Student: A lone tyrosine is the only aromatic residue in this binding site. What surrounds it?

Tutor: Loops bearing small polar residues, a few hydrophobic ones and two arginines. The target is a plastocyanin/azurin family copper-binding protein from Halobacteria. All structures here are computed, and each effect reflects how a predicted interface scores, not a measurement.

Student: Here are the sequences, each numbered consecutively, nanobody included.

Target: MAQETVKMEEYSFDPVRKTVSPDTAVVWKNVGSASHVVDSVQFHDVADQWQLRTQVLRSGDSAVYEFSEEGIYEYYCGLQGEDMCGVVLVGDVSLSKRLPCE

Starting nanobody: QVQLVESGGGLVQAGGSLRLSCAASGRIDEIALMGWFRQAPGKEREFVAVVFIEDNQTDYAHSVKGRFTISRDNAKNTVYLQMNSLKPEDTAVYYCAVDEDLYRMSEFDYWGQGTQVTVSS

This is the structural model for those sequences.
Amino acid sequence: MAQETVKMEEYSFDPVRKTVSPDTAVVWKNVGSASHVVDSVQFHDVADQWQLRTQVLRSGDSAVYEFSEEGIYEYYCGLQGEDMCGVVLVGDVSLSKRLPCE
Amino acid sequence: QVQLVESGGGLVQAGGSLRLSCAASGRIDEIALMGWFRQAPGKEREFVAVVFIEDNQTDYAHSVKGRFTISRDNAKNTVYLQMNSLKPEDTAVYYCAVDEDLYRMSEFDYWGQGTQVTVSS
């Protein structure tokens, strides 16, 4: 299983847009000092519905989700709100619209 | 099983300060974090600040960081929110909340009834 990382910094996900292949585990790692929650959302109609709601992730904590199907999977930090957001692009897909945090 | 009582809200001019209090009582032994949320009319409730009971670490919403300070009275199970440099955008009902299991903030176990803060321009 491939594994890819998205960093959670003080008020941002890095990268905001992460492209992976199907059957990839994405790890959100909190590398800052502020606490975060990864919370699934559908900002755009073209994006897929999915369900992820992590516990509070303090400095050094991680959460993982395995993506099996192609799609567009949007999320945000449940503490900071939509100004801290991201997307995982699984497979040969793209999102032409802006995210709230861009 | 946990009762939360907020106080300290009111009307203040922009640039002013207020201090909110939240006293927790009842079955408080397993509280993991205490925090403040706010809800303006027509908007969703949003996170403001939290303190973790185990180590007294604090976190803030980006919009209030540097202006608001959460603190805790160790002896009284009371948290405070010192709100400085208030803006009209801070106008909301402020809710105290506690959680026993470090769940996502929208799923906090217990909530107070709220205290109104109004910031006039």
């Amino acid at each position: 299983m491939a594994q890819e990382t998205v960093k959670m910094e003080e008020y941002s996900f890095d990268p905001v847009r992460k492209t992976v292949s199907p059957d990839t585990a994405v790890v959100w790692k909190n590398v800052g000092s502020a606490s975060h929650v990864v919370d699934s959302v559908q900002f755009h109609d073209v994006a897929d519905q999915w369900q992820l709601r992590t516990q509070v992730l303090r400095s050094g904590d991680s959460a993982v989700y395995e993506f099996s199907e192609e799609g567009i999977y949007e999320y945000y930090c449940g503490l900071q709100g939509e100004d801290m957001c991201g997307v995982v692009l699984v497979g040969d897909v793209s999102l032409s619209k802006r995210l709230p945090c861009e | 099983q946990v009762q939360l009582v907020e106080s300290g809200g009111g009307l203040v001019q922009a640039g002013g300060s207020l201090r909110l209090s939240c006293a927790a009582s009842g079955r408080i032994d397993e509280i993991a974090l205490m925090g403040w949320f706010r809800q303006a009319p027509g908007k969703e409730r949003e996170f403001v600040a939290v303190v973790f009971i185990e180590d007294n670490q604090t976190d803030y919403a980006h919009s209030v960081k540097g202006r608001f300070t959460i603190s805790r009275d160790n002896a009284k199970n009371t948290v405070y929110l010192q709100m400085n440099s208030l803006k009209p955008e801070d106008t909301a009902v402020y809710y105290c909340a506690v959680d026993e299991d470090l769940y996502r903030m929208s799923e906090f176990d217990y909530w107070g009834q709220g205290t109104q803060v109004t910031v006039s321009s």

The first mutant changes the binder's methionine 105 to glycine, in CDR3. Met105 rests against the target's Leu79. What happens?

Tutor: It is superior by the score and becomes the best design so far. Gly105 only grazes the target's Val37, Thr54, Gln55 and Val56. Losing the side chain may let the loop settle more comfortably.

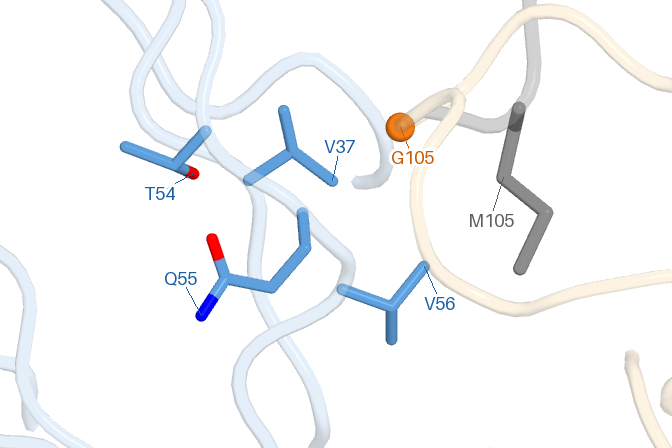
Methionine 105 to glycine near the target's Val37, Thr54, Gln55 and Val56, with the old side chain gray, the new residue orange and the target blue. Only one of the repeated predictions is pictured each time, with dashes for its possible hydrogen bonds; the text counts only contacts that most of the models share.

Student: On that background, what about aspartate 59 to leucine with leucine 102 to serine? Asp59, in CDR2, lies against the target's Ala34 and Ser35, hydrogen bonding to the serine's side chain and backbone. Leu102, in CDR3, shares a backbone hydrogen bond with target Val56.

Tutor: A large predicted loss, with no reliable binding pose. Leucine cannot make the aspartate's hydrogen bonds, though either replacement could be responsible.

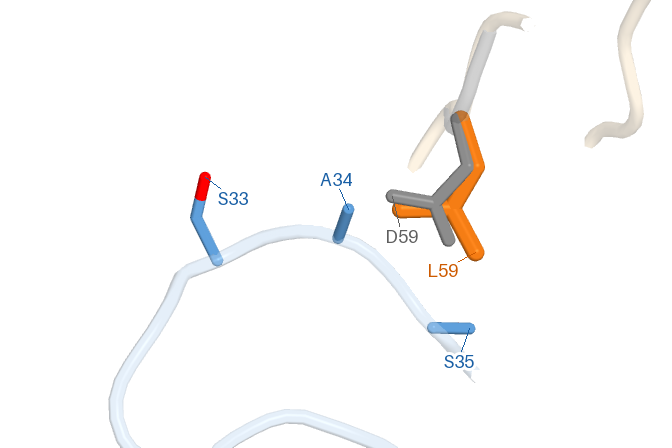
Aspartate 59 to leucine beside the target's Ser33, Ala34 and Ser35.

Student: And phenylalanine 108 to leucine? This CDR3 residue has no consistent target contact.

Tutor: That is inferior by the score. Leu108 also stays clear, but the binder's Leu102 loses its bond to Val56, and its Glu107 stops leaning on target Arg53. The ring may brace CDR3.

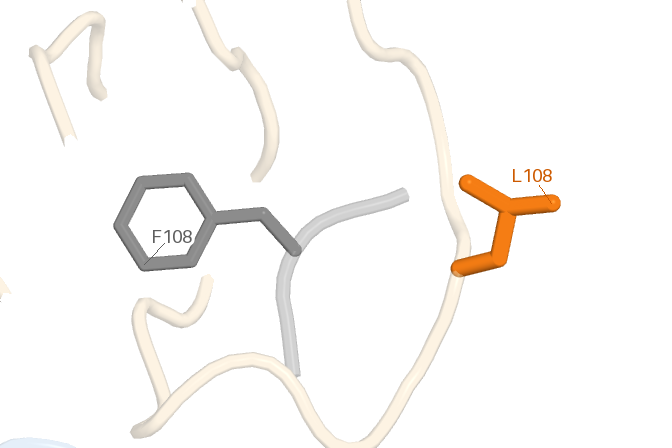
Phenylalanine 108 to leucine, with no target residue nearby.

Student: What of aspartate 59 to valine alone, at the Ala34 and Ser35 contact?

Tutor: It is predicted to be severely damaging, and no convincing pose emerges. Valine has no side-chain oxygen to offer Ser35, which suggests those hydrogen bonds anchor the binder.

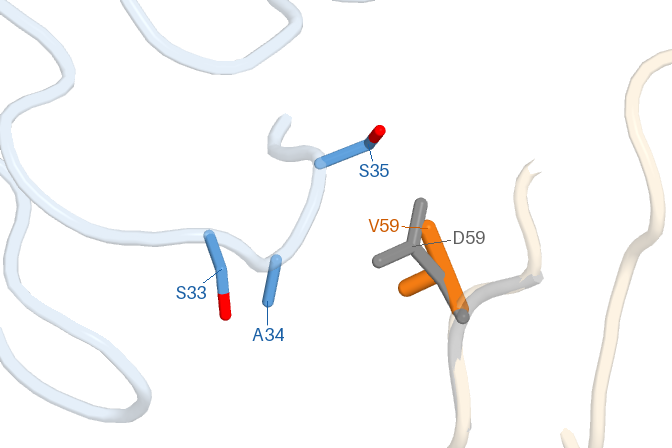
Aspartate 59 to valine beside the target's Ser33, Ala34 and Ser35.

Student: Next come phenylalanine 52 to tyrosine and leucine 102 to arginine. Phe52, in CDR2, sits against the target's Ser35, Val56 and Arg58, and Leu102 has its backbone bond to Val56.

Tutor: The pair is far inferior by the score. Both make a hydrophobic position more polar, but without a trustworthy pose the blame is unclear.

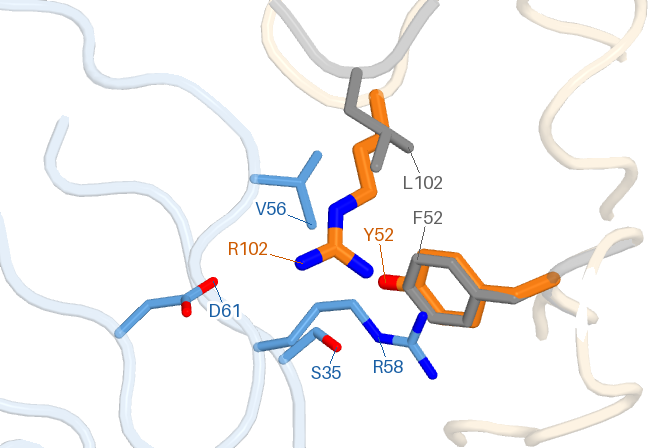
Phenylalanine 52 to tyrosine and leucine 102 to arginine, with the target's Ser35, Val56, Arg58 and Asp61.

Student: How about aspartate 55 to glutamate with tyrosine 103 to phenylalanine? Asp55, in CDR2, forms a salt bridge with target Arg58. Tyr103, in CDR3, lies against target Gln55.

Tutor: A predicted loss. Glu55 keeps the bridge and presses against Arg58, while Phe103 shifts to the target's Val37, Arg53 and Leu79. The binder's Glu107 loses its contact and salt bridge with Arg53, perhaps displaced by the ring, though the two replacements cannot be separated.

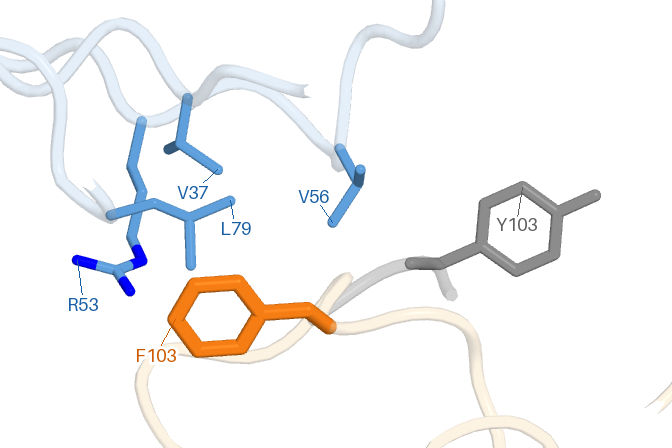
Tyrosine 103 to phenylalanine with the target's Val37, Arg53, Val56 and Leu79.

Student: And leucine 102 to arginine by itself, where the backbone bonds to Val56?

Tutor: It is predicted to be damaging, though less so than alongside Tyr52. The bond disappears, Arg102 merely brushes target Gln55, and Glu107 no longer leans on Arg53. A side chain can apparently influence a backbone contact, possibly by shaping the loop.

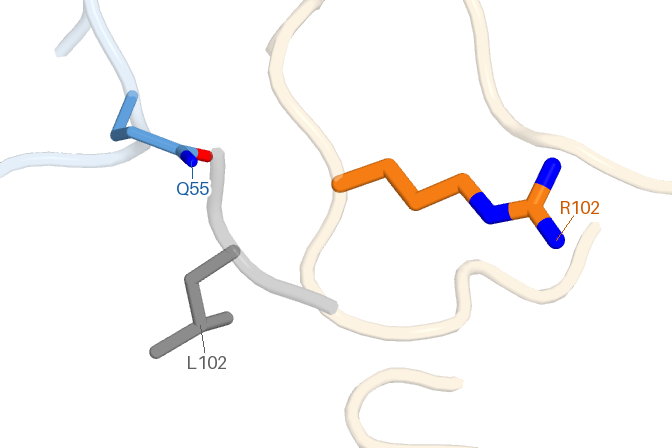
Leucine 102 to arginine near the target's Gln55.

Student: Now glutamine 57 to histidine with serine 106 to leucine. Gln57, in CDR2, just reaches target Arg58. Ser106, in CDR3, skims the target's Val37, Asp39, Gly78 and Leu79.

Tutor: Together they are predicted to be advantageous, making this the best design so far. His57 lies against Arg58, and Leu106 nestles among Val37, Val56 and Leu79, although Glu107 stops packing against Arg53. Covering that hydrophobic patch plausibly helps, as might a flat ring against arginine. Neither replacement can take sole credit.

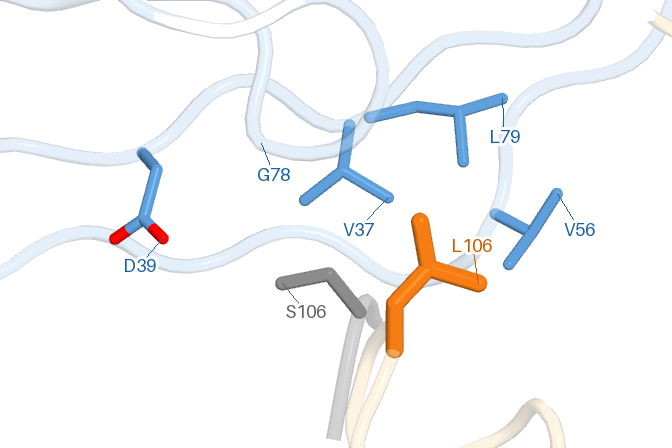
Serine 106 to leucine among the target's Val37, Asp39, Val56, Gly78 and Leu79.

Student: With those kept, what does aspartate 55 to tryptophan do? Asp55 still pairs with Arg58.

Tutor: It brings a large predicted loss and leaves no dependable pose. The missing negative charge, the added bulk or both could explain it.

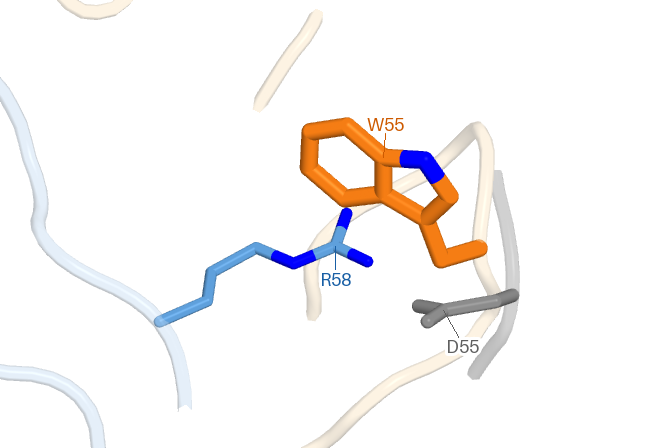
Aspartate 55 to tryptophan beside the target's Arg58.

Student: What about aspartate 59 to leucine with tyrosine 103 to aspartate? Asp59 holds Ala34 and Ser35, while Tyr103 now only grazes Gln55.

Tutor: By the score this mutant is far inferior, and its placement is uncertain. That fits a need for hydrogen bonds to Ser35, though Asp103 may contribute.

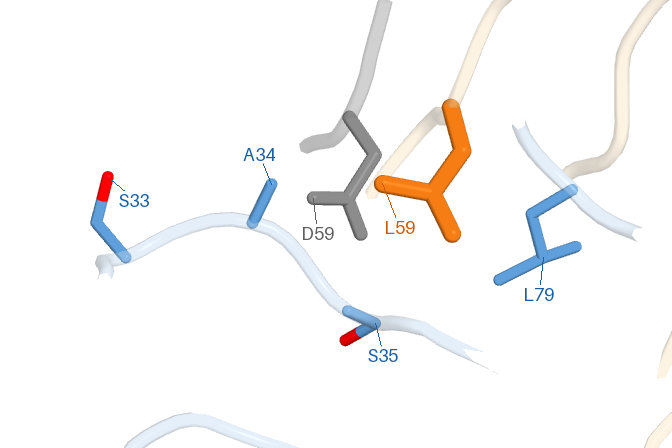
Aspartate 59 to leucine with the target's Ser33, Ala34, Ser35 and Leu79.

Student: And isoleucine 31 to threonine, in CDR1? Ile31 has no lasting contact with the target.

Tutor: A predicted gain, so it joins the best design so far. Thr31 has no lasting contact either, but the backbone of the binder's Leu106 gains a hydrogen bond to target Arg53. The effect is presumably indirect, and the contacts do not show how it arises.

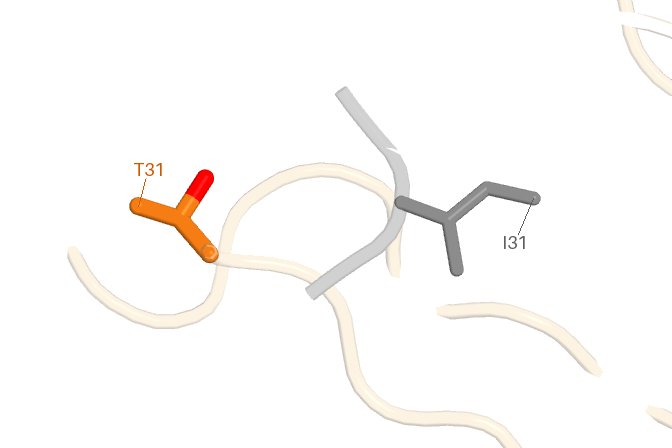
Isoleucine 31 to threonine, with no target residue nearby.

Student: From there, methionine 34 to valine in CDR1 with asparagine 56 to glycine in CDR2? Neither binder residue steadily touches the target.

Tutor: The pair is predicted to be tolerated, with essentially no change, and is not kept. Both new residues stay out of the interface, which probably explains it.

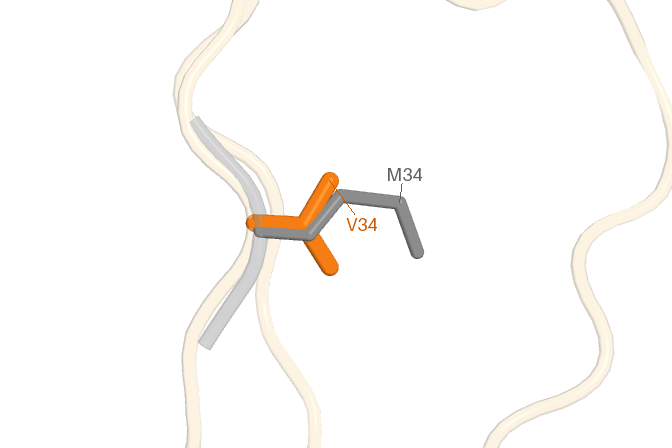
Methionine 34 to valine, with no target residue nearby.

Student: What of aspartate 55 to asparagine with aspartate 59 to asparagine? These are the partners of Arg58 and Ser35.

Tutor: Severely damaging in the prediction, with no credible pose. Asparagine has a similar shape and can hydrogen bond, but it is uncharged and trades an acceptor for a donor. At least one position seems to need the carboxylate.

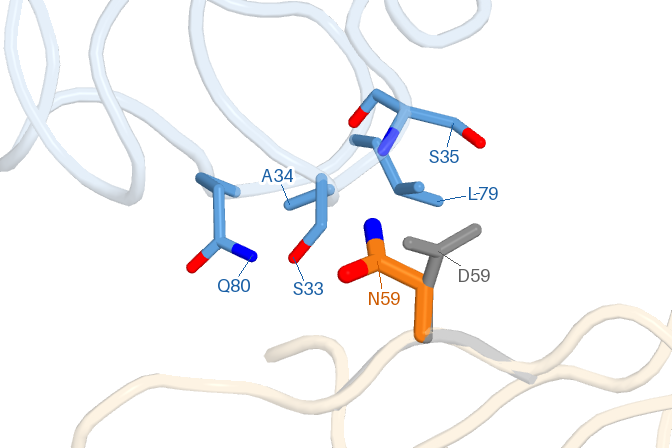
Aspartate 59 to asparagine with the target's Ser33, Ala34, Ser35, Leu79 and Gln80.

Student: And arginine 104 to phenylalanine? Arg104, in CDR3, makes no regular target contact.

Tutor: The score is about level, so Arg104 stays. Phe104 finds no partner either. The binder's His57 loses a hydrogen bond it has acquired with target Ser35, suggesting that bond alone counts for little.

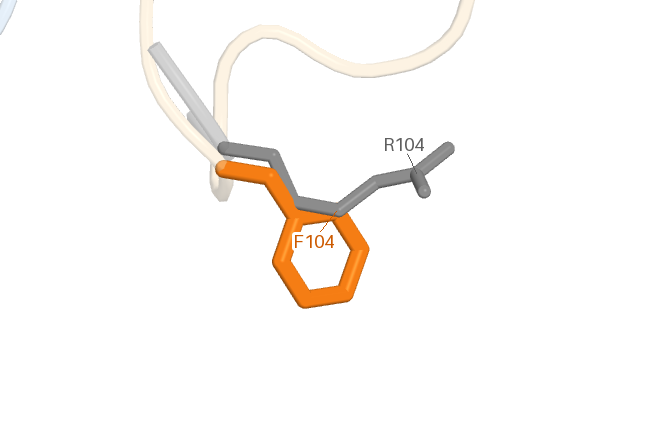
Arginine 104 to phenylalanine, with no target residue nearby.

Student: How does leucine 106 to glutamine fare? Leu106 covers Val37, Val56 and Leu79, and its backbone bonds to Arg53.

Tutor: The predicted loss is large. Gln106 keeps no steady contact, and both Phe52 and His57 lose their hold on Ser35. A polar amide probably suits this hydrophobic patch poorly, as the original serine may have.

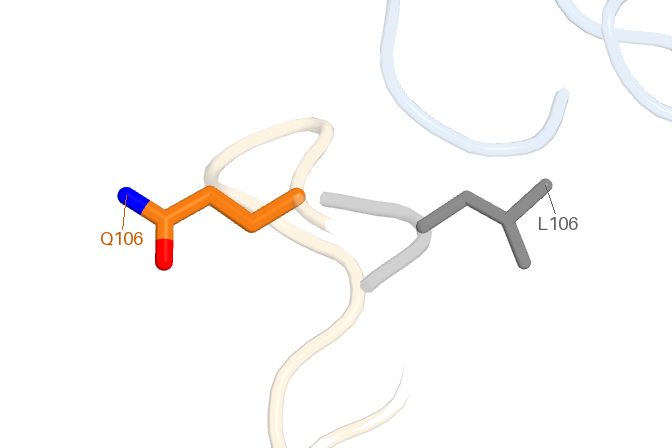
Leucine 106 to glutamine, with no target residue nearby.

Student: What about phenylalanine 52 to tyrosine alone, against Ser35, Val56 and Arg58?

Tutor: It is inferior by the score. Tyr52 still lies against Val56 and Arg58 and hydrogen bonds to Ser35, while His57 loses its own bond there. The hydroxyl may crowd an already well-partnered serine.

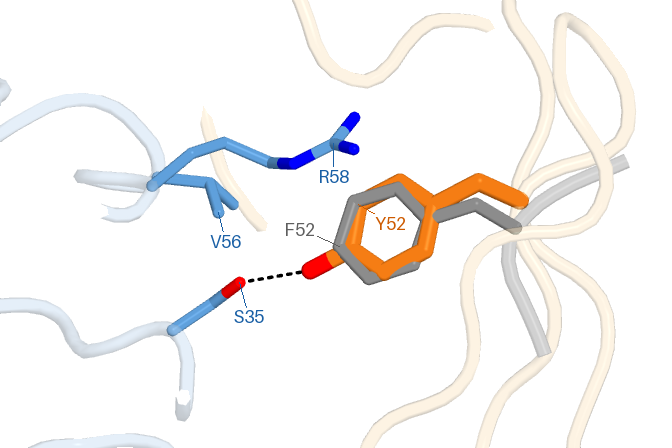
Phenylalanine 52 to tyrosine with the target's Ser35, Val56 and Arg58.

Student: And phenylalanine 52 to asparagine, facing the same three residues?

Tutor: That is predicted to be heavily damaging. Asn52 scarcely reaches Arg58, and the binder's Asp59 slips off target Ala34. A small polar side chain probably cannot span the surface the ring covers.

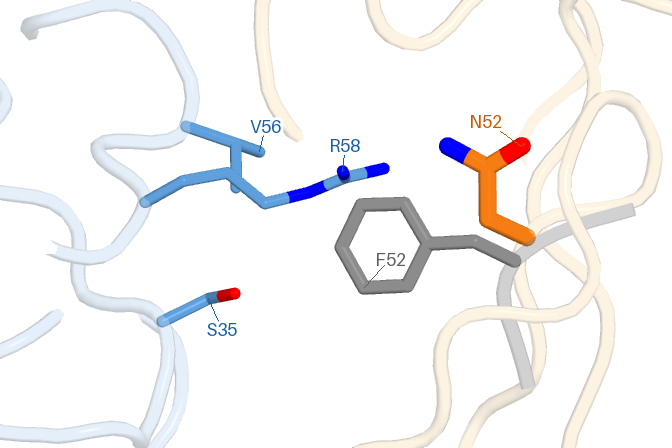
Phenylalanine 52 to asparagine with the target's Ser35, Val56 and Arg58.

Student: Now valine 50 to tyrosine with tyrosine 103 to serine. Val50, in CDR2, lightly touches target Leu79, and Tyr103 grazes Gln55.

Tutor: This mutant is far inferior by the score. Tyr50 presses against Leu79, Ser103 still grazes Gln55, and His57 loses its bond to Ser35. Crowding at 50 or lost loop support at 103 is possible, but the contacts do not settle it.

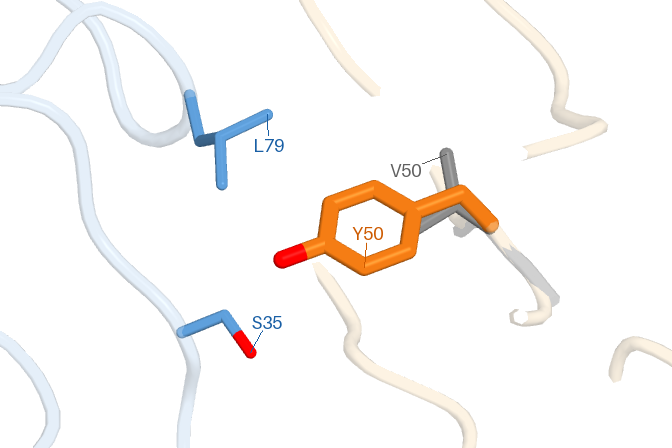
Valine 50 to tyrosine with the target's Ser35 and Leu79.

Student: What does phenylalanine 52 to leucine do at the Ser35, Val56 and Arg58 contact?

Tutor: It gives a large predicted loss. Leu52 retains only Arg58. The binder's Leu102 now meets Val56, but Leu106 leaves it, and His57 loses its bond to Ser35. Hydrophobicity alone seems insufficient: tyrosine, which keeps the ring, costs less than leucine or asparagine.

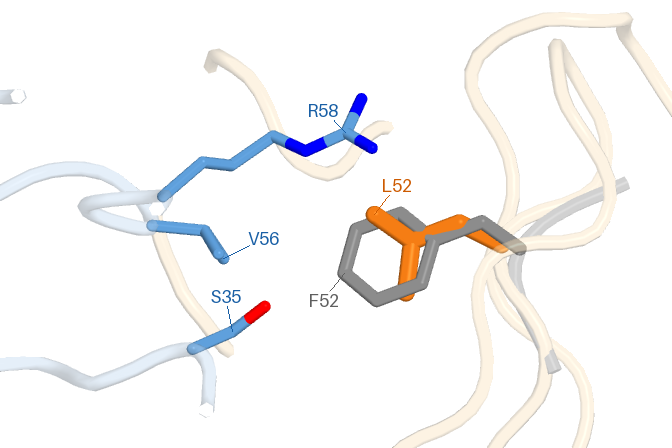
Phenylalanine 52 to leucine with the target's Ser35, Val56 and Arg58.

Student: Which design is best overall?

Tutor: The one carrying isoleucine 31 to threonine, glutamine 57 to histidine, methionine 105 to glycine and serine 106 to leucine. It is far superior to the start by the score, with a confidently predicted interface.

Final nanobody: QVQLVESGGGLVQAGGSLRLSCAASGRIDETALMGWFRQAPGKEREFVAVVFIEDNHTDYAHSVKGRFTISRDNAKNTVYLQMNSLKPEDTAVYYCAVDEDLYRGLEFDYWGQGTQVTVSS

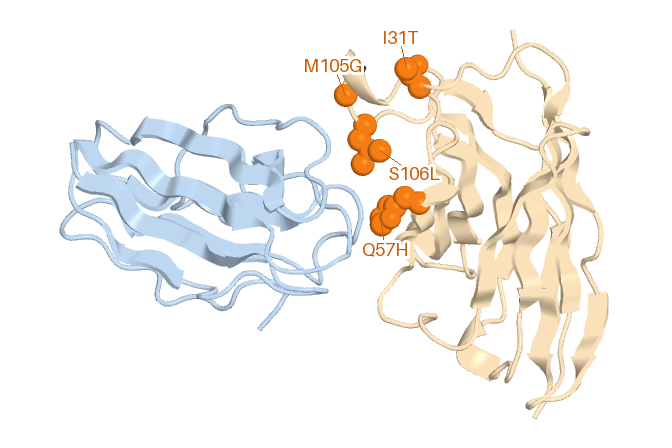
The final complex, with the target pale blue, the binder pale orange and the changed side chains as orange spheres.

Student: So what does this target want from a binder?

Tutor: The predictions favor aspartate at binder position 59 to hydrogen bond with target Ser35, and an acidic residue at 55 opposite Arg58, with His57 alongside. They favor phenylalanine at 52 across Ser35, Val56 and Arg58, and leucine at 106 on the patch formed by Val37, Val56 and Leu79, next to a glycine at 105.

The binder's framework completes the interface, although no mutant probes it. Phe47 meets the target's Leu79 and Gln80, Tyr60 and His62 make backbone hydrogen bonds to Gln80, and His62 rests on that lone tyrosine, Tyr11.

The predictions argue against hydrophobic replacements for either aspartate, neutralizing both, losing the ring at 52 or adding a hydroxyl to it, and putting a polar side chain at 106. They also favor keeping Leu102, Phe108 and Thr31, which appear to support the interface indirectly.